A surface rich in glutamate and aspartate poses a chemical problem for any binder. Its carboxylates are well solvated, so a side chain that covers them must repay the cost of displacing water. The site considered here, on a nucleoside deaminase from Thiomicrorhabdus, mixes such acids with a valine, a glycine, a glutamine and an arginine. Every structure and binding outcome below is computed rather than measured.

Target sequence: MNIEEMLKVAISEARTGLEEGGIPIGAALFSDDGTLLGKGHNRRVQDDDPAIHAETDAFRNAGRQTDYRKTVMVTTLSPCWYCSGLVRQFGIGTVIIGENETFKGGEDWLKENGVKVIVADNSECKQLLNQFIEKHPEIWNEDIGVPCECSNDEN

The starting design, a helical minibinder of 84 residues: QRNREQRERLERSQEQLLRAALILRRAKRQGASRRRIERLKDRVREAAKRVRELEAEMRREGHYTEEDERVTREVMRAADEALQ

Predicted structure:
């Protein structure tokens, strides 16, 4: 399975996330022979769980693997800091990134530390996320750690 | 092909609705804030709306089965209970 085919799986997850009302970021984990191990999407909104980014969802849906060194993580957006840490912690060998214009977290750190990083510069990935941000900038800002001027929880 | 895609979308939407309902119930048991409870109720309502929209689409095309209706009824009941 080539890079474009792998990226289509992640994009499909991003679109599913959008249909559910969430941030349209998708990811998938593949073995080196192209077998899909797991896929997922950002679930901050759907599950009210800010820890579930596309990469963590794909990783957990792949289930227990004993060796990640030859796996490929495909994501529609450049990974944030802790998802980059997940890649390093488990030795995921390759990251394929749909776009890194909207956000760029640990991408350079991955490159500097032996992870093969491929940036596809995919226009669909950019369009999906930018359309969501335009409508829901507050949800996006929450997911990247930018403080909101909204009311605090009252309990 | 289209039948399979619609069925997959329905199944995912039913799962999402059930998930949203269970998250809301857990949040209530754990004493979550008023703001969080209302946010979670909104998620349940939105997920239920998506299931109903897919149900209507599939009925128009003749793809909605008795088993689909049974599963939808069960997840809607869980949603209604969670919203109370």
């Amino acid at each position: 399975m080539n890079i474009e085919e792998m990226l289509k799986v992640a994009i499909s997850e991003a679109r599913t996330g959008l249909e559910e009302g969430g941030i349209p970021i998708g990811a998938a984990l593949f073995s080196d022979d192209g077998t899909l191990l797991g896929k997922g999407h950002n679930r901050r909104v759907q599950d009210d769980d800010p820890a579930i980014h596309a990469e963590t969802d794909a990783f957990r849906n792949a289930g227990r693997q004993t060796d990640y060194r030859k796996t490929v993580m495909v994501t529609t957006l450049s990974p944030c800091w802790y998802c980059s840490g997940l890649v390093r912690q488990f030795g995921i060998g390759t990251v394929i990134i749909g776009e890194n214009e909207t956000f760029k977290g640990g991408e350079d750190w991955l490159k500097e530390n032996g992870v093969k990083v491929i940036v596809a510069d995919n226009s669909e990935c950019k369009q999906l996320l930018n359309q969501f941000i335009e409508k829901h900038p507050e949800i996006w800002n929450e997911d990247i750690g930018v403080p909101c001027e909204c009311s605090n929880d009252e309990n | 092909q289209r039948n399979r895609e619609q069925r997959e979308r329905l199944e995912r939407s039913q799962e999402q609705l059930l998930r949203a309902a269970l998250i809301l119930r857990r949040a209530k048991r754990q004493g979550a804030s008023r703001r969080r409870i209302e946010r979670l109720k909104d998620r349940v309502r939105e997920a239920a709306k998506r299931v109903r929209e897919l149900e209507a689409e599939m009925r128009r095309e003749g793809h909605y089965t008795e088993e689909d209706e049974r599963v939808t009824r069960e997840v809607m009941r869980a949603a209604d209970e969670a919203l109370q």

The binder meets the target with its first two helices. Each step makes one replacement in the parent sequence, meaning the best design so far, and compares the two.

The first step is R50M, in helix 2, where the binder's Arg50 hydrogen-bonds to the backbone of target Glu19 and Glu20 and rests against Glu20. The predicted verdict is neutral. Methionine makes no lasting contact, which suggests that the arginine's bonds add little net benefit. The parent sequence keeps Arg50.

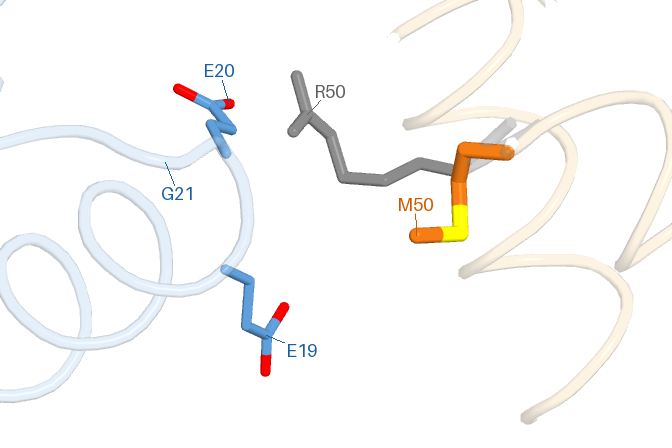
R50M beside target Glu19, Glu20 and Gly21, with the old side chain gray, the new one orange and target residues blue. Here and below, any dashes link polar atoms that lie close in one sampled model; the text goes by what most predictions agree on, which may be fewer bonds.

Binder Arg39, also in helix 2, forms a salt bridge with target Asp48. When R39V is applied, the models indicate that binding should weaken. The variant has no reliable placement on the target. A short, uncharged valine cannot pair with aspartate, a plausible reason for the loss, and Arg39 stays.

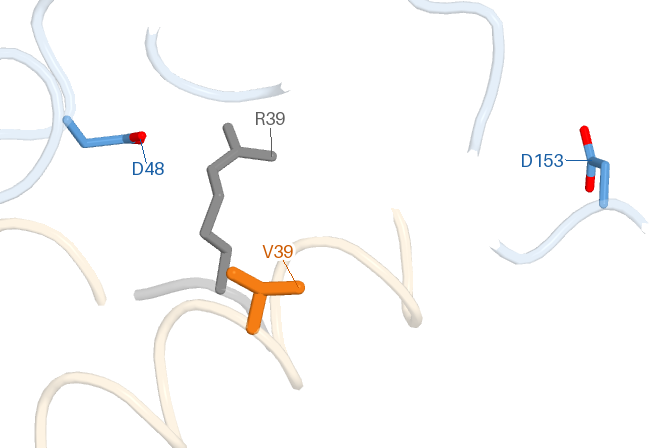
R39V with target Asp48 and Asp153.

Next comes R43F, at a helix 2 arginine that leans on target Val45. On a quick pass, it seems to help predicted binding. Phenylalanine lies against both Val45 and Gln46 of the target, and its broad ring probably suits this less charged patch better than a cation does. Phe43 enters the parent sequence.

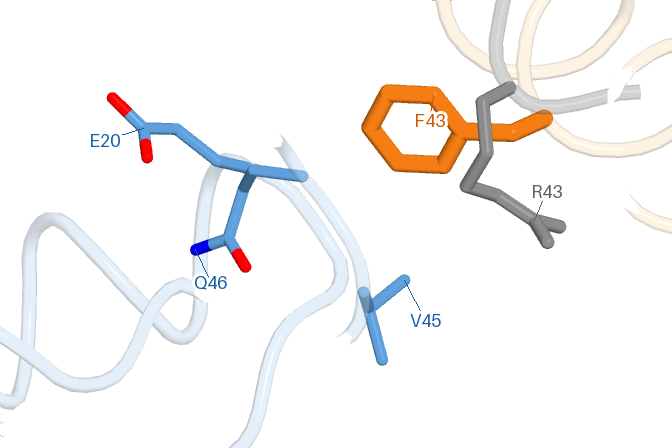
R43F with target Glu20, Val45 and Gln46.

In helix 1, binder Gln16 hydrogen-bonds to the target's Arg43 and to the backbone of its Gln46, a residue it also nestles against. Here Q16V raises predicted binding. Valine touches target Glu20 instead, and binder Arg12 now reaches Glu20 too. The compact side chain may let the helix settle in a way that outweighs the lost hydrogen bonds. Val16 is carried forward.

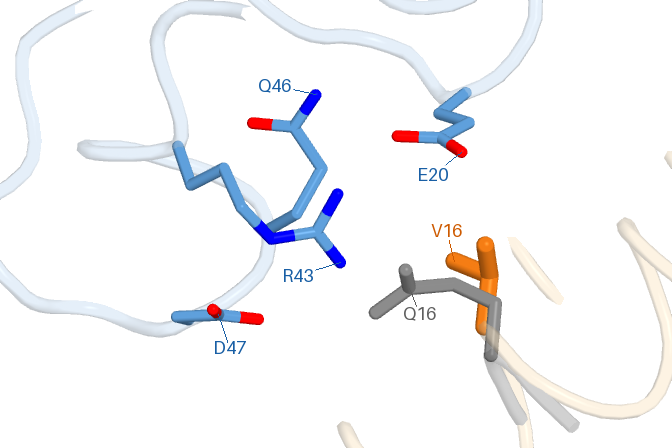
Q16V with target Glu20, Arg43, Gln46 and Asp47.

R19E reverses a charge in helix 1, where binder Arg19 pairs with target Asp47 but also lies near the target's positive Arg43. The short version: likely much worse binding, with no dependable modelled arrangement of the complex. Glutamate could complement the target's arginine, but losing the salt bridge and facing Asp47 with a like charge apparently matter more. Arg19 is retained.

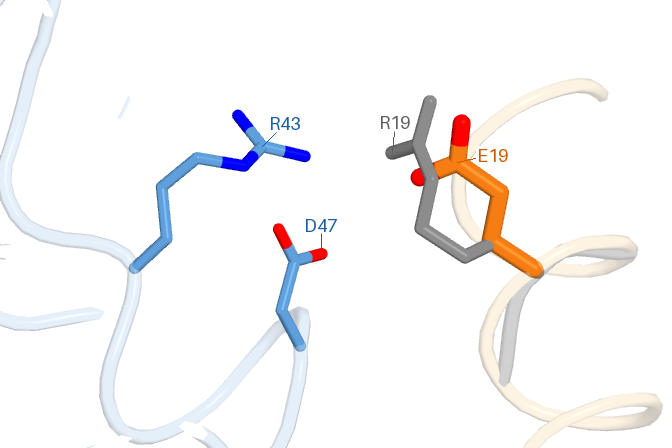
R19E, laid onto the earlier design's pose, with target Arg43 and Asp47.

Binder Ala47, in helix 2, has no regular contact with the target. A47R improves predicted binding. The arginine hydrogen-bonds to the backbone of target Glu19 and Glu20 and lies along Glu20, while binder Arg50 gives up its own bond to the Glu20 backbone. Position 47 seems the better place from which to present a long, positive donor to this acidic stretch. Arg47 joins the parent sequence.

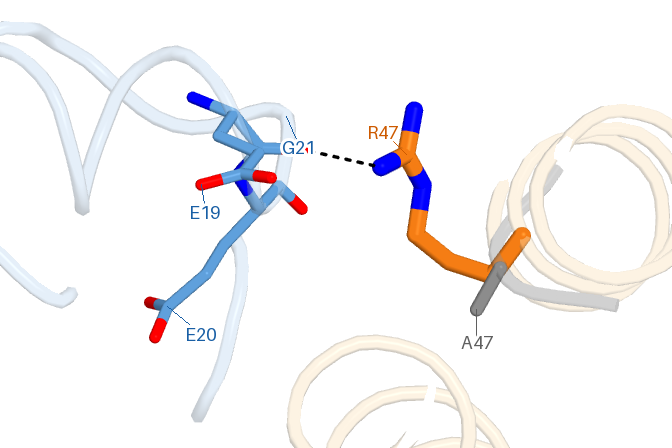
A47R with target Glu19, Glu20 and Gly21.

R47Y exchanges that arginine, with its backbone bonds and its contact with Glu20, for an aromatic residue. The computed verdict is a large loss. Yet tyrosine makes the same contacts, and binder Arg50 gains a bond to the backbone of target Glu19, so the contacts do not explain the result. The missing positive charge beside two glutamates may be responsible. Arg47 stays.

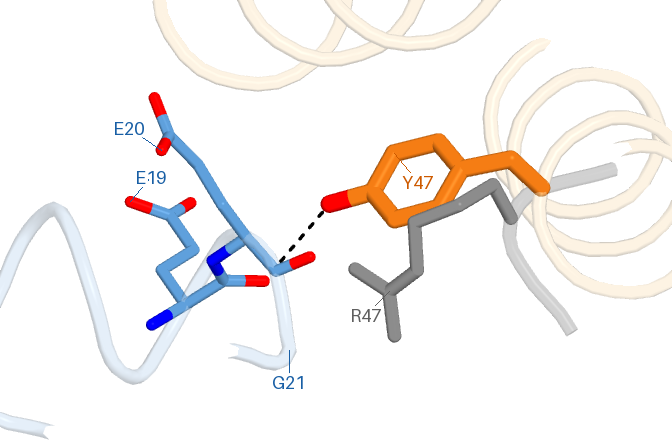
R47Y with target Glu19, Glu20 and Gly21.

In the present parent sequence, Arg50 no longer holds on to any target residue. When R50I is applied, predicted binding should persist essentially unchanged. Isoleucine finds no partner either, so, like methionine, it appears to offer nothing to the nearby glutamate. It is not adopted.

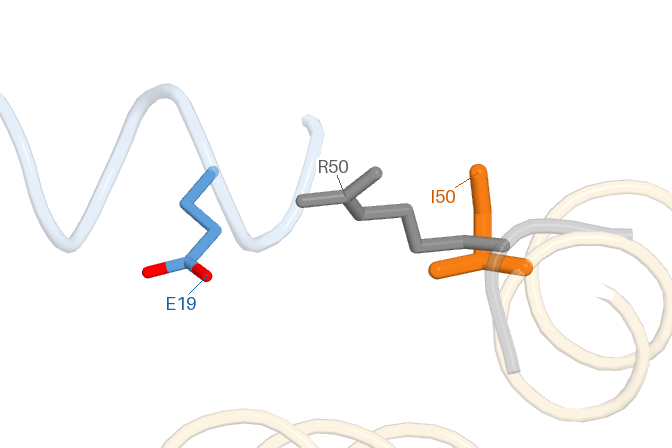
R50I with target Glu19.

I23N puts a polar amide in helix 1, where binder Ile23 sits against target Asp47. A quick pass suggests that it hurts predicted binding. Asparagine hydrogen-bonds to the backbone of target Gln46 and touches Asp48. Elsewhere, binder Arg19 presses on target Asp47 and binder Arg39 pairs with target Glu142, but binder Arg47 loses its bond to the Glu20 backbone. The new contacts apparently fail to repay that loss and the removal of a nonpolar surface. Ile23 is kept.

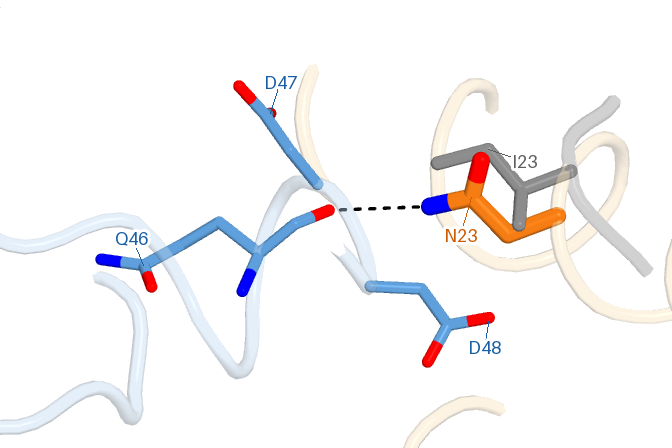
I23N with target Gln46, Asp47 and Asp48.

Binder Arg35, in helix 2, has no consistent partner on the target at this stage. Here R35F sharply lowers predicted binding. Phenylalanine lies against target Glu20 and Gln46, but with the whole binder docked differently. An exposed ring may favor a competing, poorer arrangement, and the lost charge could also matter. The parent sequence keeps Arg35.

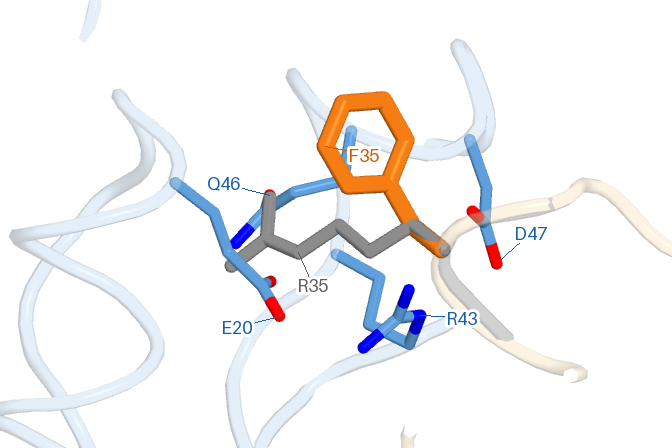
R35F with target Glu20, Arg43, Gln46 and Asp47, the old binder laid onto the new pose.

F43I changes the binder ring that now covers target Gly21, Val45 and Gln46. In short, binding is likely to be far worse in the models, which yield no trustworthy complex. Isoleucine is hydrophobic too, so that property alone seems insufficient. The reach and flat face of phenylalanine probably let it span the patch, and Phe43 stays.

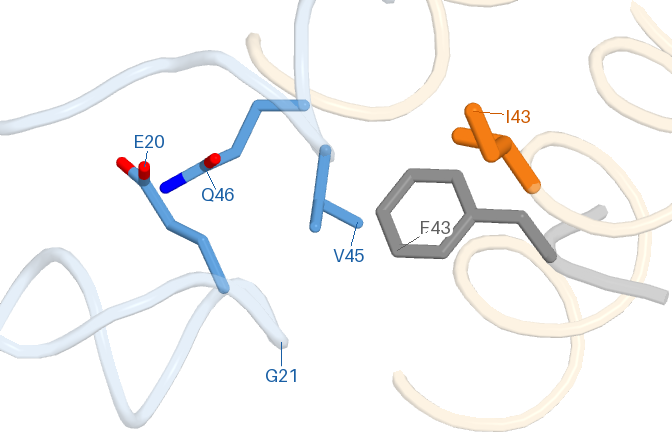
F43I with target Glu20, Gly21, Val45 and Gln46.

The next step returns to binder Arg50, still without a stable contact. R50H improves predicted binding. Histidine hydrogen-bonds to target Glu19 and rests against it. Its compact polar ring may hold a donor in place more readily than flexible arginine, while methionine and isoleucine have no side-chain donor at all. His50 enters the parent sequence.

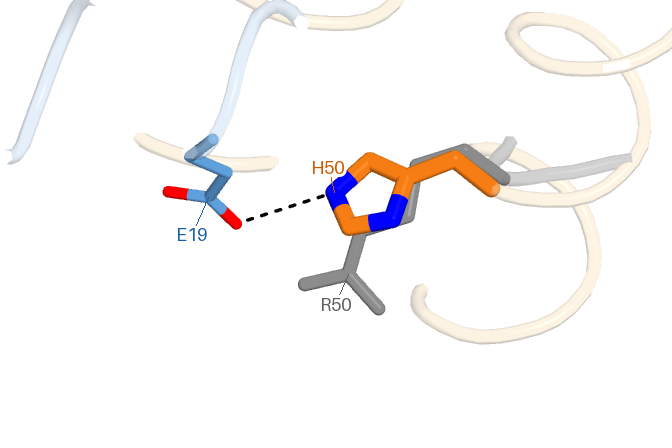
R50H with target Glu19.

R34K alters a helix 2 arginine that does not engage the target. The modelled verdict is neutral. Lysine keeps the charge and likewise makes no contact, so the interface presumably sees little difference. Arg34 remains.

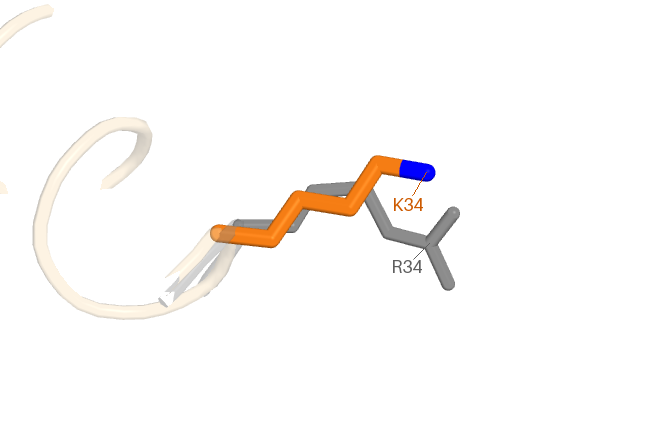
R34K, with no target residue close enough to be drawn.

Binder Glu74 lies in helix 3, clear of the target. When E74R is applied, computed binding should stay about the same. The arginine also touches nothing on the target, suggesting that positive charge is of little use this far from the site. The replacement is set aside.

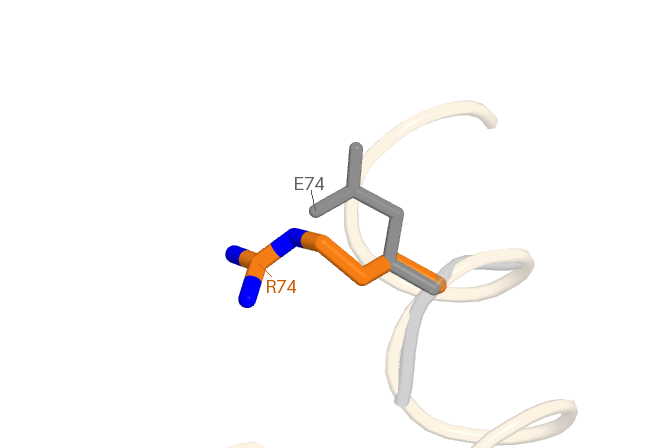
E74R, with no target residue near enough to show.

L40K changes a helix 2 leucine that lies against target Asp48. On a quick pass, it seems neutral for predicted binding. Lysine forms a salt bridge with Asp48, but binder Arg36 loses its own, and binder Phe43 slips off target Gln46. One ion pair seems merely to displace another, and Leu40 stays.

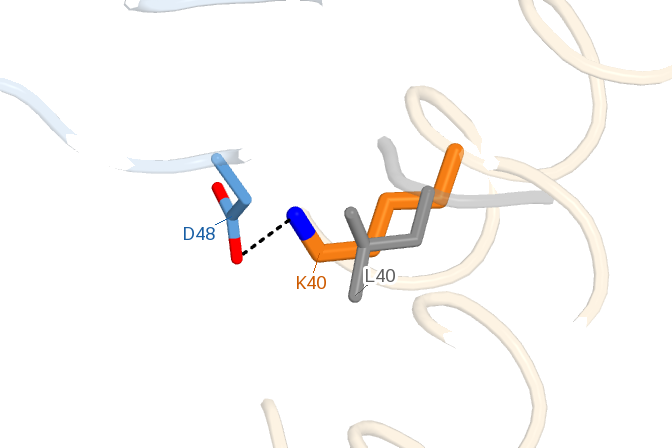
L40K with target Asp48.

Binder His63 sits in a loop and has no persistent target contact. Here H63I keeps predicted binding steady. Isoleucine is equally uninvolved, probably because the loop is remote from the site. The parent sequence is unchanged.

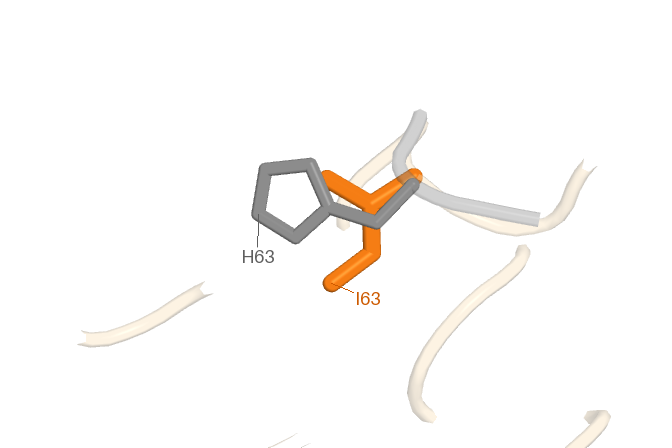
H63I, with no target residue within drawing range.

R47I shortens the binder side chain that bonds to the backbone of target Glu19 and Glu20 and lies along Glu20. The short version from the prediction: likely worse binding. Isoleucine only grazes Glu20, binder Arg12 loses its contact with that residue, and binder Phe43 lifts off target Gly21. Like alanine and tyrosine, isoleucine lacks the positive charge that this position appears to need. Arg47 is retained.

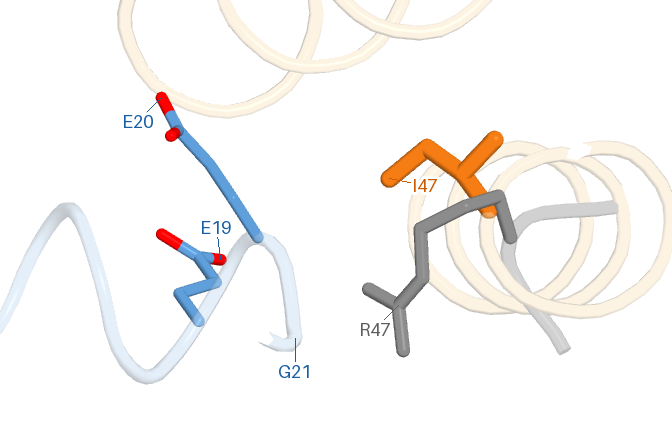
R47I with target Glu19, Glu20 and Gly21.

Binder Leu17, in helix 1, makes no sustained contact with the target. L17H has no appreciable effect on predicted binding. The histidine finds no partner, and although binder His50 loses its hydrogen bond to target Glu19, the overall result does not reflect this, for reasons the contacts leave unclear. Leu17 stays.

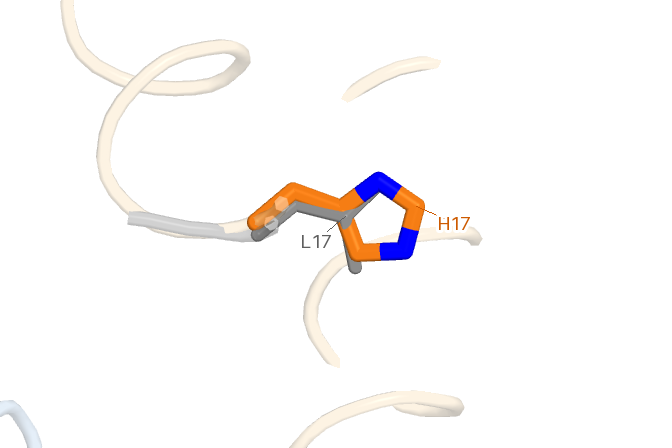
L17H, with no target residue close enough to appear.

The best design overall carries Q16V, R43F, A47R and R50H. It is predicted to bind far better than the starting design, and its interface is modelled with confidence.

Final sequence: QRNREQRERLERSQEVLLRAALILRRAKRQGASRRRIERLKDFVRERAKHVRELEAEMRREGHYTEEDERVTREVMRAADEALQ

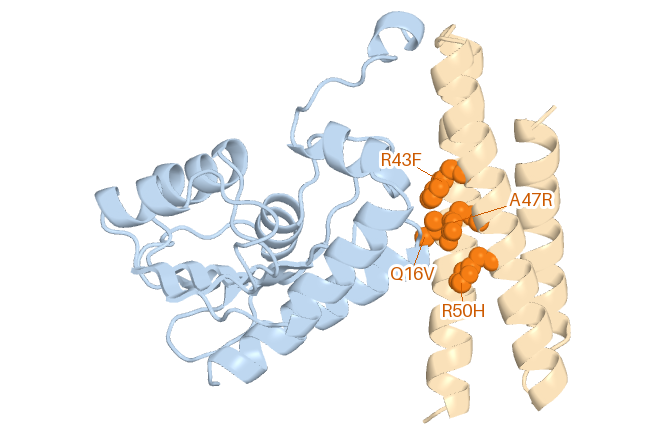
The whole final complex, with the target pale blue, the binder pale orange and the side chains that differ from the start as orange spheres.

The predictions favor a binder that surrounds an aromatic contact with well-placed positive and polar groups. On helix 2, position 43 wants a broad ring such as phenylalanine over target Gly21, Val45 and Gln46. Position 47 wants arginine against the backbone of target Glu19 and Glu20, and position 50 does best with histidine bonding to Glu19. On helix 1, the models prefer a small nonpolar valine at 16 beside target Glu20, with arginine at 19 and isoleucine at 23 against target Asp47.

Binder Arg36 and Leu40 meet target Asp48, and Arg39 seems worth keeping although its salt bridge is absent from the final model. That model also has binder Arg9 pairing with target Glu19, binder Arg12 against target Thr16 and Glu20, and binder Arg35 against target Glu154.

The predictions argue against an acid at binder position 19, asparagine at 23, phenylalanine at 35, valine at 39, isoleucine at 43 and uncharged residues at 47. They give little reward for altering remote positions, or for a new salt bridge that only takes the place of an existing one.